Researcher: The target is a peptidase from Actinomycetes, and the binder is a nanobody.
Target sequence: MIDSRQRLFLGSAGLGALPGWMSALPDVPRRAVLVPTAANPLADAPFVLRAVEVLESAGSRVGVLDLECARATQVERALREAELVFVTGGYAMFLLEHVRRTGFDQIVSDAVRGGSLSYAGISAGAALAGPDLEHLRDADDPGTVASSRGLGLVPFVVLAHRDRGRAARHDRLAAEHGDPSRFVSLSDDQAVAVTGTAWELLSSP
Starting binder sequence: QVQLQESGGGLVQAGGSLRLSCAASGSLSGPYYLTWYRQAPGKQREWVATMLTPRRTLYASSVEGRFTLSRDNAKNTVYLQMNSLKPEDTAVYYCNLNPDFEQYWGQGTQVTVSS

The predicted pose of the binder on its target:
Amino acid sequence: MIDSRQRLFLGSAGLGALPGWMSALPDVPRRAVLVPTAANPLADAPFVLRAVEVLESAGSRVGVLDLECARATQVERALREAELVFVTGGYAMFLLEHVRRTGFDQIVSDAVRGGSLSYAGISAGAALAGPDLEHLRDADDPGTVASSRGLGLVPFVVLAHRDRGRAARHDRLAAEHGDPSRFVSLSDDQAVAVTGTAWELLSSP
Amino acid sequence: QVQLQESGGGLVQAGGSLRLSCAASGSLSGPYYLTWYRQAPGKQREWVATMLTPRRTLYASSVEGRFTLSRDNAKNTVYLQMNSLKPEDTAVYYCNLNPDFEQYWGQGTQVTVSS
């Protein structure tokens, strides 16, 4: 099915293209929910505050929704009231555990497909929008999941941080899968803007 | 509506300590994050510290290791413990509270560090 109403920004690290993408949305977001949950196990995560700052400078009021601590009703209310959800990077399985536990996955998928909510994700948050996160499982990831299935909003998995020594691994995954379009490998200054089923590569330093 | 009141400022000698409080009046439901800023005369407002979630606090490099955020949810109050104060820390300190897509500012509390 064609999801012509959905809008996604899926990046590796840099947020340079995010404000421009936000300003080009049909309705410029006034309220954004930031989900920092993937970063919680990291001792140092300055990119979380940086994301808040970028969203605010682009004109959004930011609500912080930490899925590790949230109840399902809080998730429903926050996501109903927002026009944009931003999911940070960090540990993919830890993120997915709380995405499932809180019902975030169902609410976001329905709202994004329906066009009432736009999605932005970086690294693990970008990969979450795809079909499956198994290739993002790190040995030190504290998350516990029965399934590594993602939100399924796009048919590809973003593989972040290509320019951090991961290019060979990313190319091998694509070759072994048999469909090279299954993975989108991004360097840190790159992002993908998705409109419905179409997407384009952006420079996002 | 929520109103914020900073307190705990004052005059202290270099090397001393102060604890600032930012107390919210009114009902706060749900999660919120709080930022401390400071502004010296003739200078731009400077970010000091943010408590994004109970598990994620961040500090400007100029204060890291000397300042500590904490909160008391029963009192709807966030504290900024300031140790090893320097004359460069002299400023009006403001708290900024961001619950549920809203933003509230306190009126500020003066901190003066004498050499």
All structures and outcomes here are computed from modelled interfaces, not measured by experiment, and residues are numbered sequentially along each chain. The first step is F101→I in the binder's CDR3. What does F101 touch, and what does the swap do?

Modeller: In the starting design, F101 packs against the target's R31, A32, V33, R61, V62 and G63. With isoleucine there, the design ranks about level with the start, so the start remains the current lead. I101 has no steady contact with the target, and the whole pose shifts. The binder's P31 picks up packing on G63 and A78, which may offset part of the loss, but the contacts don't fully explain the tie.

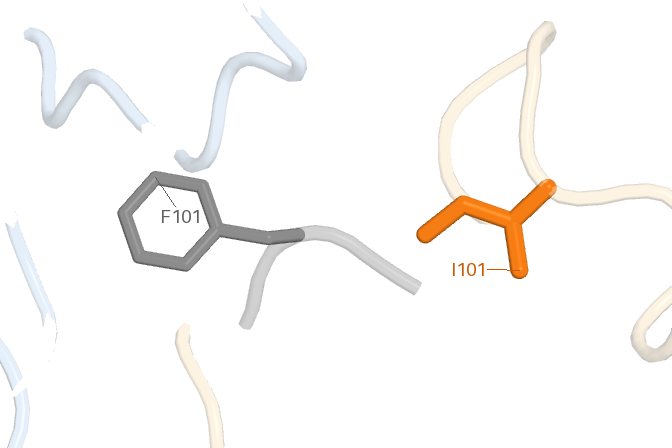
F101→I, with the old side chain in gray and the new one in orange, the old binder being laid onto the new pose; no target residue, which would be blue, is close enough to be drawn. Each close-up shows one of several predicted models, with close polar atoms joined by dashes; the discussion ignores those that don't recur across predictions.

Researcher: The next step pairs two CDR1 swaps on the current lead, P31→G and Y33→G. What were those side chains doing?

Modeller: P31 only grazes V64 and Q74. Y33 does more: it packs on V52 and V64 and hydrogen-bonds to E56. The double swap ranks worse, and the lead is unchanged. The model can't settle on a dependable placement for the variant, so there are no new contacts to read. Glycine has no side chain to replace the tyrosine's ring or hydroxyl, which is a likely reason, though the pair doesn't separate the two positions.

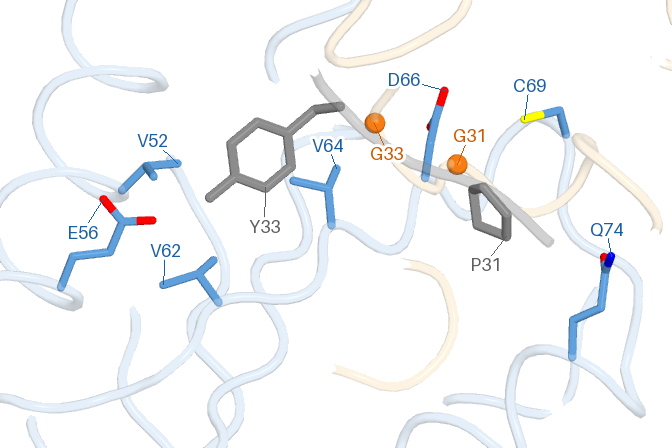
P31→G and Y33→G, shown with target residues V52, E56, V64 and Q74.

Researcher: Now L52→N in CDR2 together with F101→L in CDR3. What does each replace?

Modeller: L52 packs on V48 and V64, while F101 covers the strand residues from R31 to V33 and from R61 to G63. The pair is predicted to bind far worse than the current lead, which stays as it was. No reliable pose emerges. Asparagine puts a polar group where leucine met two valines, and leucine is smaller than phenylalanine; either could contribute, and this step can't say which.

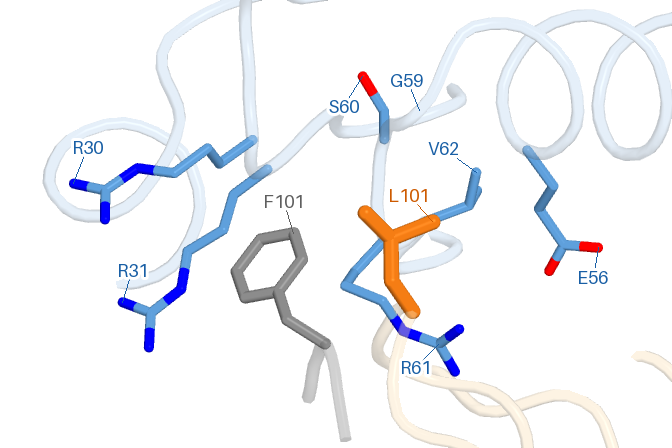
F101→L, the variant laid onto the earlier design's pose, near target residues R31, R61 and V62.

Researcher: Take L52 alone, then, and make it tryptophan: L52→W. The leucine still sits against V48 and V64. Does a larger nonpolar side chain suit that spot?

Modeller: The predictions say no. L52→W ranks far worse, and the lead holds. The modelled complex loses its definition, so there is no trustworthy new contact to describe. Since this is a single swap, the drop belongs to position 52. Tryptophan is much bulkier than leucine, and the likeliest reading is that the space here doesn't accommodate it.

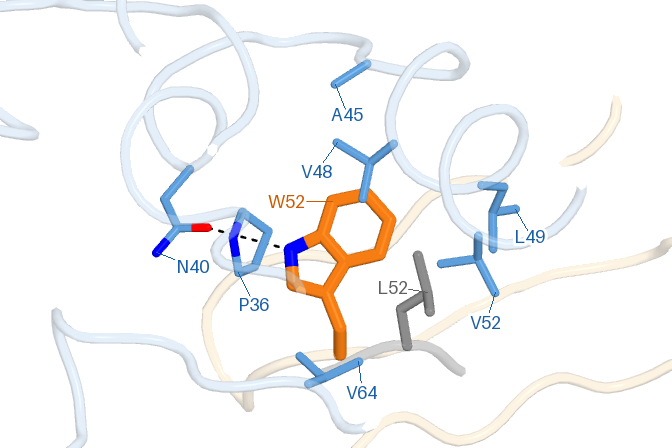
L52→W, with target residues V48, L49, V52 and V64 among those drawn.

Researcher: The next step is Y33→R with F101→M, again on the current lead. Y33 has its E56 hydrogen bond and valine packing, and F101 has its broad strand contact. What happens?

Modeller: Predicted binding is far weaker, and the lead doesn't change. The model offers no convincing placement for either new side chain. Arginine's charge might have been drawn to E56, but it also has to sit beside V52 and V64, which are nonpolar. Methionine, for its part, lacks an aromatic ring. Those are possible reasons only, because the two swaps came together.

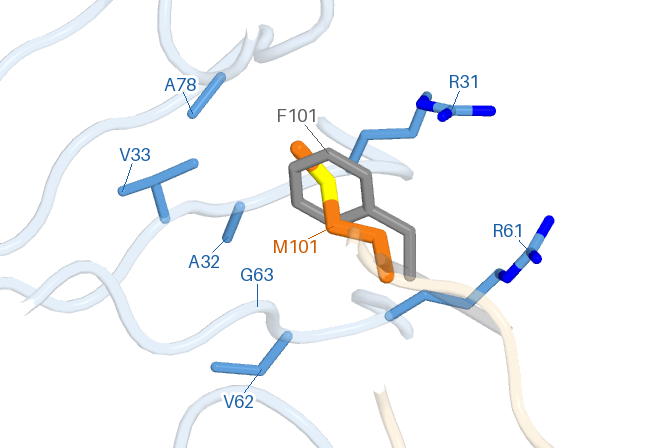
F101→M, shown with target residues R31, V33, R61 and V62.

Researcher: Back to L52, with a smaller aromatic than tryptophan: L52→F. The residue being replaced still packs on V48 and V64. Where does this one rank?

Modeller: Far below the current lead, which is kept. Once more the predicted complex is too uncertain to give contacts. Phenylalanine is nonpolar, so greasiness alone doesn't seem to be enough at 52. The result fits a site that is sensitive to side-chain size and shape, with leucine the better match.

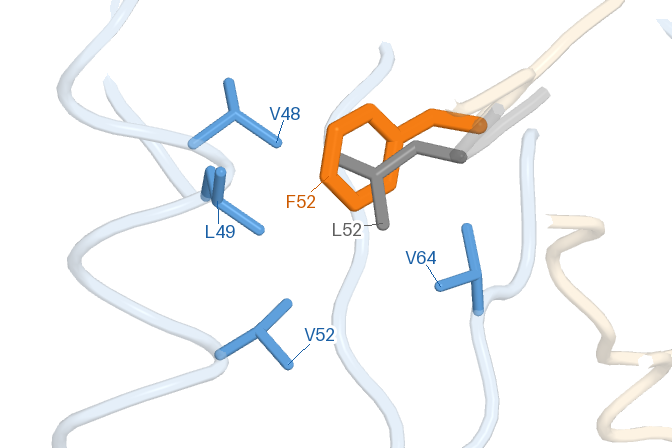
L52→F, with target residues V48, L49, V52 and V64.

Researcher: The next step is Q103→T in CDR3. Q103 packs on the target's R61. Does the shorter side chain change much?

Modeller: Hardly anything: the variant ranks about even with the current lead, which stays in place. T103 still packs on R61. Elsewhere, P31 gains packing on V64, R55 on N40 and R56 on A45, while T50 loses its contact with L49. With the R61 contact kept, a near tie is unsurprising.

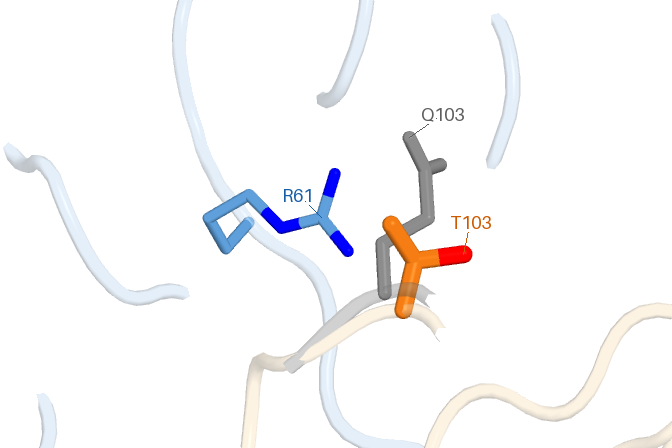
Q103→T beside target residue R61.

Researcher: Next come L58→H in CDR2 and Q103→E in CDR3, made together. What are the old contacts?

Modeller: L58 lies at the edge, just brushing A45, P46 and L49, and Q103 packs on R61. This pair ranks better and becomes the current lead. H58 now packs on P46 and L49, and E103 stays against R61. L52 also gains packing on V52. A glutamate near an arginine is a sensible charge match, and the histidine makes firmer contact than the leucine did, but the step doesn't show how the gain divides between them.

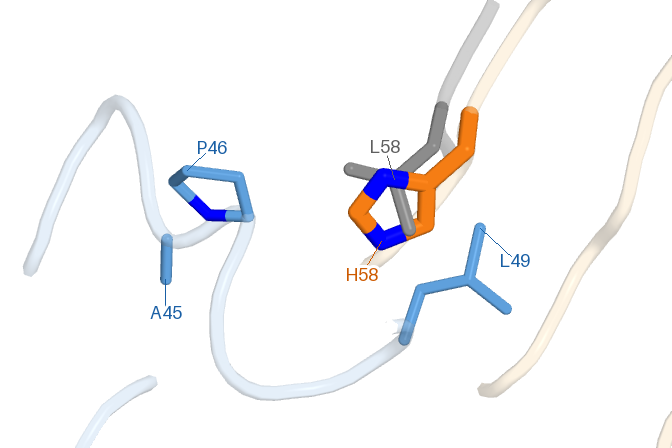
L58→H, with target residues A45, P46 and L49.

Researcher: On that new lead, F101→W. F101 now packs on R31, V33, R61, V62, G63 and E81. What does the larger aromatic do?

Modeller: It is predicted to improve binding, and the W101 design is the new current lead. W101 packs on R31, V33, R61, A78 and E81, and its side chain hydrogen-bonds to the backbone of A32. The binder's S29 loses a backbone hydrogen bond to Q74. Tryptophan offers a wide aromatic surface plus an N–H group that phenylalanine lacks, which probably accounts for the gain.

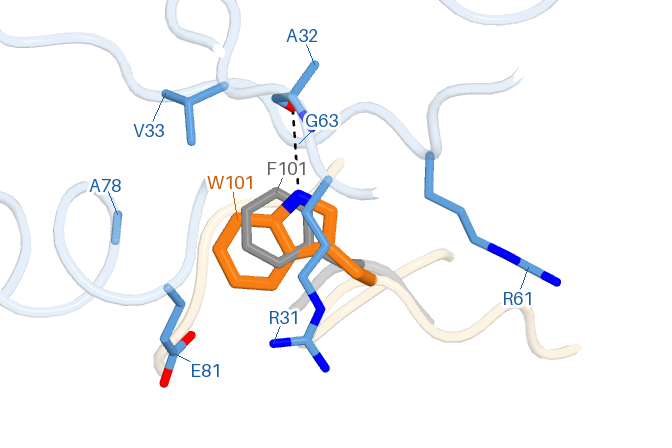
F101→W, with target residues R31, A32, V33, R61, A78 and E81.

Researcher: L52→N was tried earlier only alongside another swap. Now it stands alone on the current lead, where L52 packs on V48, L49 and V52. Is the outcome any different?

Modeller: No, it ranks far worse, and the lead is unchanged. The model again fails to place the binder with any confidence. Here the loss can be assigned to position 52. Asparagine is polar and the three target side chains around it are nonpolar, so a poor match in polarity is the plausible cause.

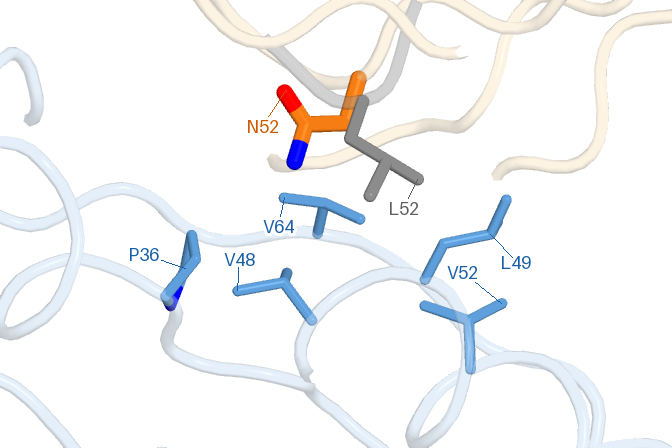
L52→N, the variant laid onto the earlier design's pose, with target residues V48, L49 and V52.

Researcher: Next is E103→T. In the current lead, E103 makes only a light contact with R61. Is its charge missed?

Modeller: Not noticeably. The variant ranks about the same, and the lead keeps E103. T103 has no lasting contact with the target. Around it, Y32 gains a backbone-to-backbone hydrogen bond with V64 and W101 packs on A32, while W101 loses A78 and T50 loses L49. Since E103 contributed little contact to begin with, a small effect makes sense.

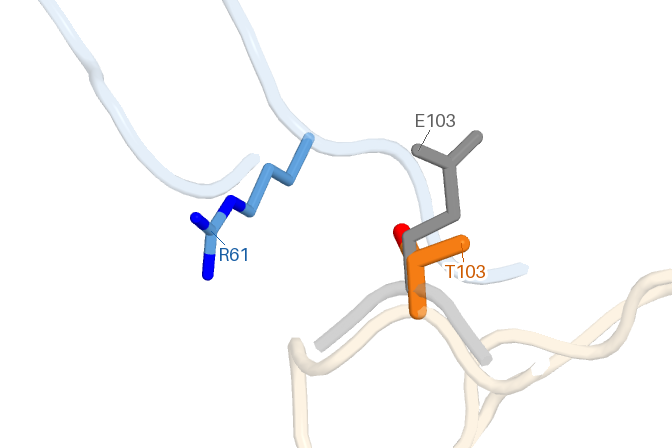
E103→T beside target residue R61.

Researcher: The following step combines Y32→K in CDR1 with L52→W. Y32 lightly touches G63 and V64, and L52 has its V48, L49 and V52 packing. How does the pair do?

Modeller: It is predicted to impair binding severely, so the lead stays. No dependable pose is found. L52→W also ranked far worse by itself on the starting design, so its bulk may be enough to explain this. The effect of the lysine can't be read from the pair.

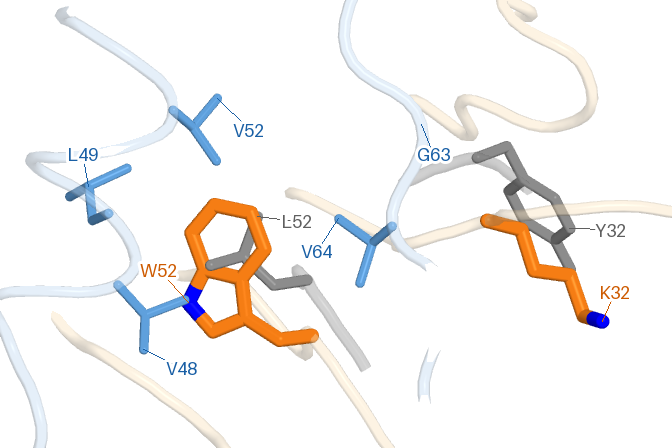
Y32→K and L52→W, with target residues V48, L49, V52, G63 and V64.

Researcher: P31 has become busier: in the current lead it packs on G63, V64, L65 and A78. What does P31→H do?

Modeller: The variant ranks worse and isn't carried forward. Oddly, H31 keeps all four packing contacts and adds a backbone-to-backbone hydrogen bond with V64. The listed contacts therefore don't explain the drop, and I would leave the cause open.

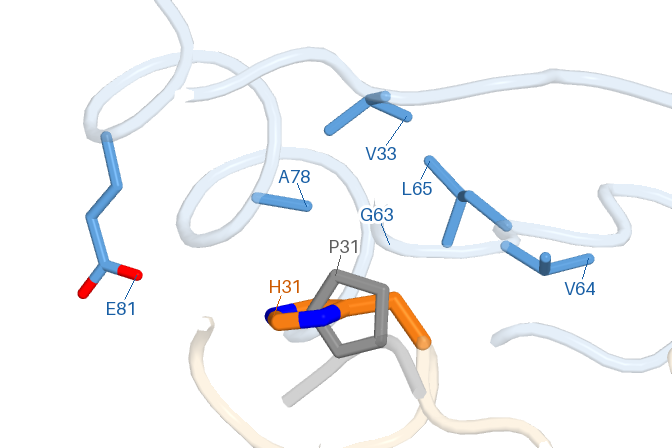
P31→H, with target residues G63, V64, L65 and A78.

Researcher: And P31→Y, at the same position and on the same lead?

Modeller: This one comes out roughly equal to the current lead, which remains. Y31 packs on L65 and A78, hydrogen-bonds to R77 and E81, and pairs backbone to backbone with V64. It gives up the packing on G63 and V64. The new polar contacts may simply balance the lost packing.

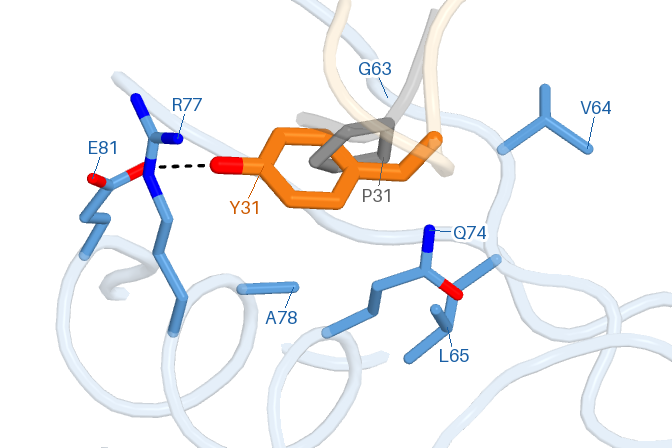
P31→Y, with target residues V64, L65, R77, A78 and E81.

Researcher: Now Y33→F with E102→Y. Y33 packs on V52, V62 and V64 and hydrogen-bonds to E56, while E102, in CDR3, only skims R61. How much does this pair matter?

Modeller: A great deal: predicted binding is far weaker, and the lead is retained. F33 keeps the packing on all three valines but loses the bond to E56, as phenylalanine has no hydroxyl. Y102 makes no steady contact and removes a negative charge near R61. Both losses are plausible contributors, and they can't be told apart here.

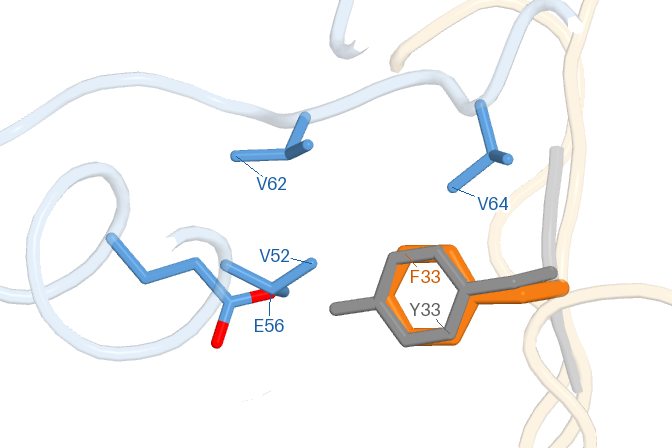
Y33→F, with target residues V52, E56, V62 and V64.

Researcher: Next, P31→I together with W101→F. P31 has its four packing contacts, and W101 has its strand packing and the hydrogen bond to A32's backbone. What changes?

Modeller: The pair ranks worse, and the current lead stands. I31 packs only on L65 and A78. F101 spreads widely, over R31, A32, V33, R61, V62, G63, E81 and A82, but has no hydrogen bond to A32. That missing bond fits the earlier gain from tryptophan, although the isoleucine may share the blame.

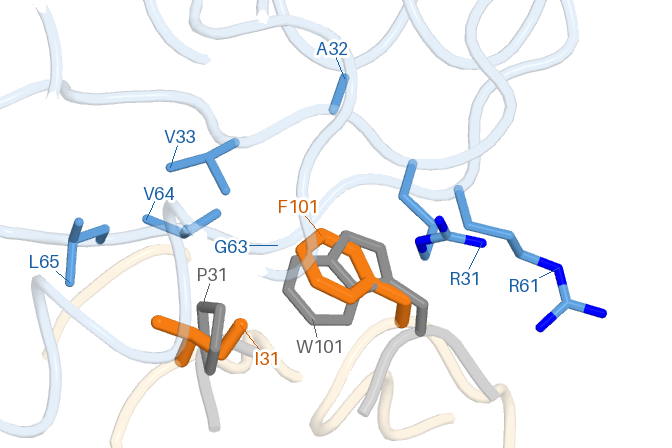
P31→I and W101→F, with target residues R31, A32, V33, G63, V64 and L65.

Researcher: The next step is R56→I in CDR2. R56's side chain hydrogen-bonds to the backbone of A39 and L42. What follows when it goes?

Modeller: The swap ranks better, and this design takes over as the current lead. I56 packs on P36, A39, N40 and V48. Nearby, T53 hydrogen-bonds to N40 and R55 to N40's backbone, while Y33 loses V62. A nonpolar side chain suits the largely nonpolar group of P36, A39 and V48, which likely outweighs the lost hydrogen bonds.

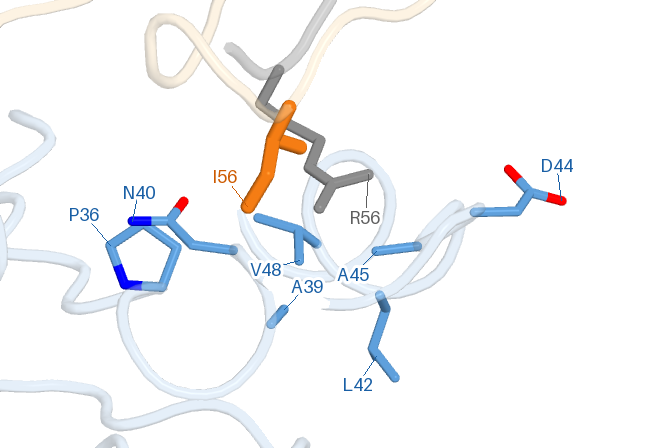
R56→I, with target residues P36, A39, N40 and V48.

Researcher: Where does that leave the best design overall?

Modeller: It is this lead, which carries R56→I, L58→H, F101→W and Q103→E, and it is predicted to bind far better than the start.
Final binder sequence: QVQLQESGGGLVQAGGSLRLSCAASGSLSGPYYLTWYRQAPGKQREWVATMLTPRITHYASSVEGRFTLSRDNAKNTVYLQMNSLKPEDTAVYYCNLNPDWEEYWGQGTQVTVSS

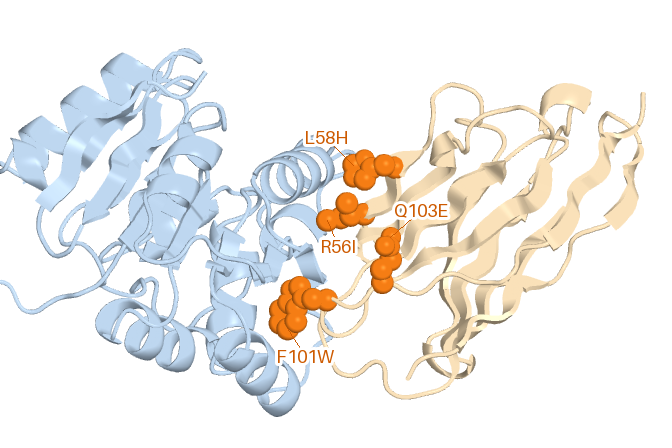
The whole final complex, with the target in pale blue, the binder in pale orange and the side chains that differ from the start as orange spheres.

Researcher: So what does this target want from a binder?

Modeller: The predictions favor a leucine at 52, against V48 and L49. Asparagine, phenylalanine and tryptophan each fail there alone, so avoid both polarity and aromatic bulk. At 101 they favor tryptophan, which covers R31, V33 and R61 and bonds to the backbone of A32; isoleucine only matched the original phenylalanine, and leucine and methionine appeared only in failing pairs.

At 56, a nonpolar side chain is preferred over arginine, next to P36, A39 and V48. At 33, keep tyrosine for its valine packing and its bond to E56; glycine, arginine and phenylalanine all lost ground, though always with a partner swap. Proline at 31 is a safe choice: tyrosine ties with it and histidine ranks worse.

Histidine at 58 looks useful against P46 and L49, but it arrived together with E103. Threonine at 103 tied both times, so that position seems tolerant. Finally, the modelled charge pairs are worth preserving, although no step tests them alone: R55 with E68, D100 with R77, and E102 with R61.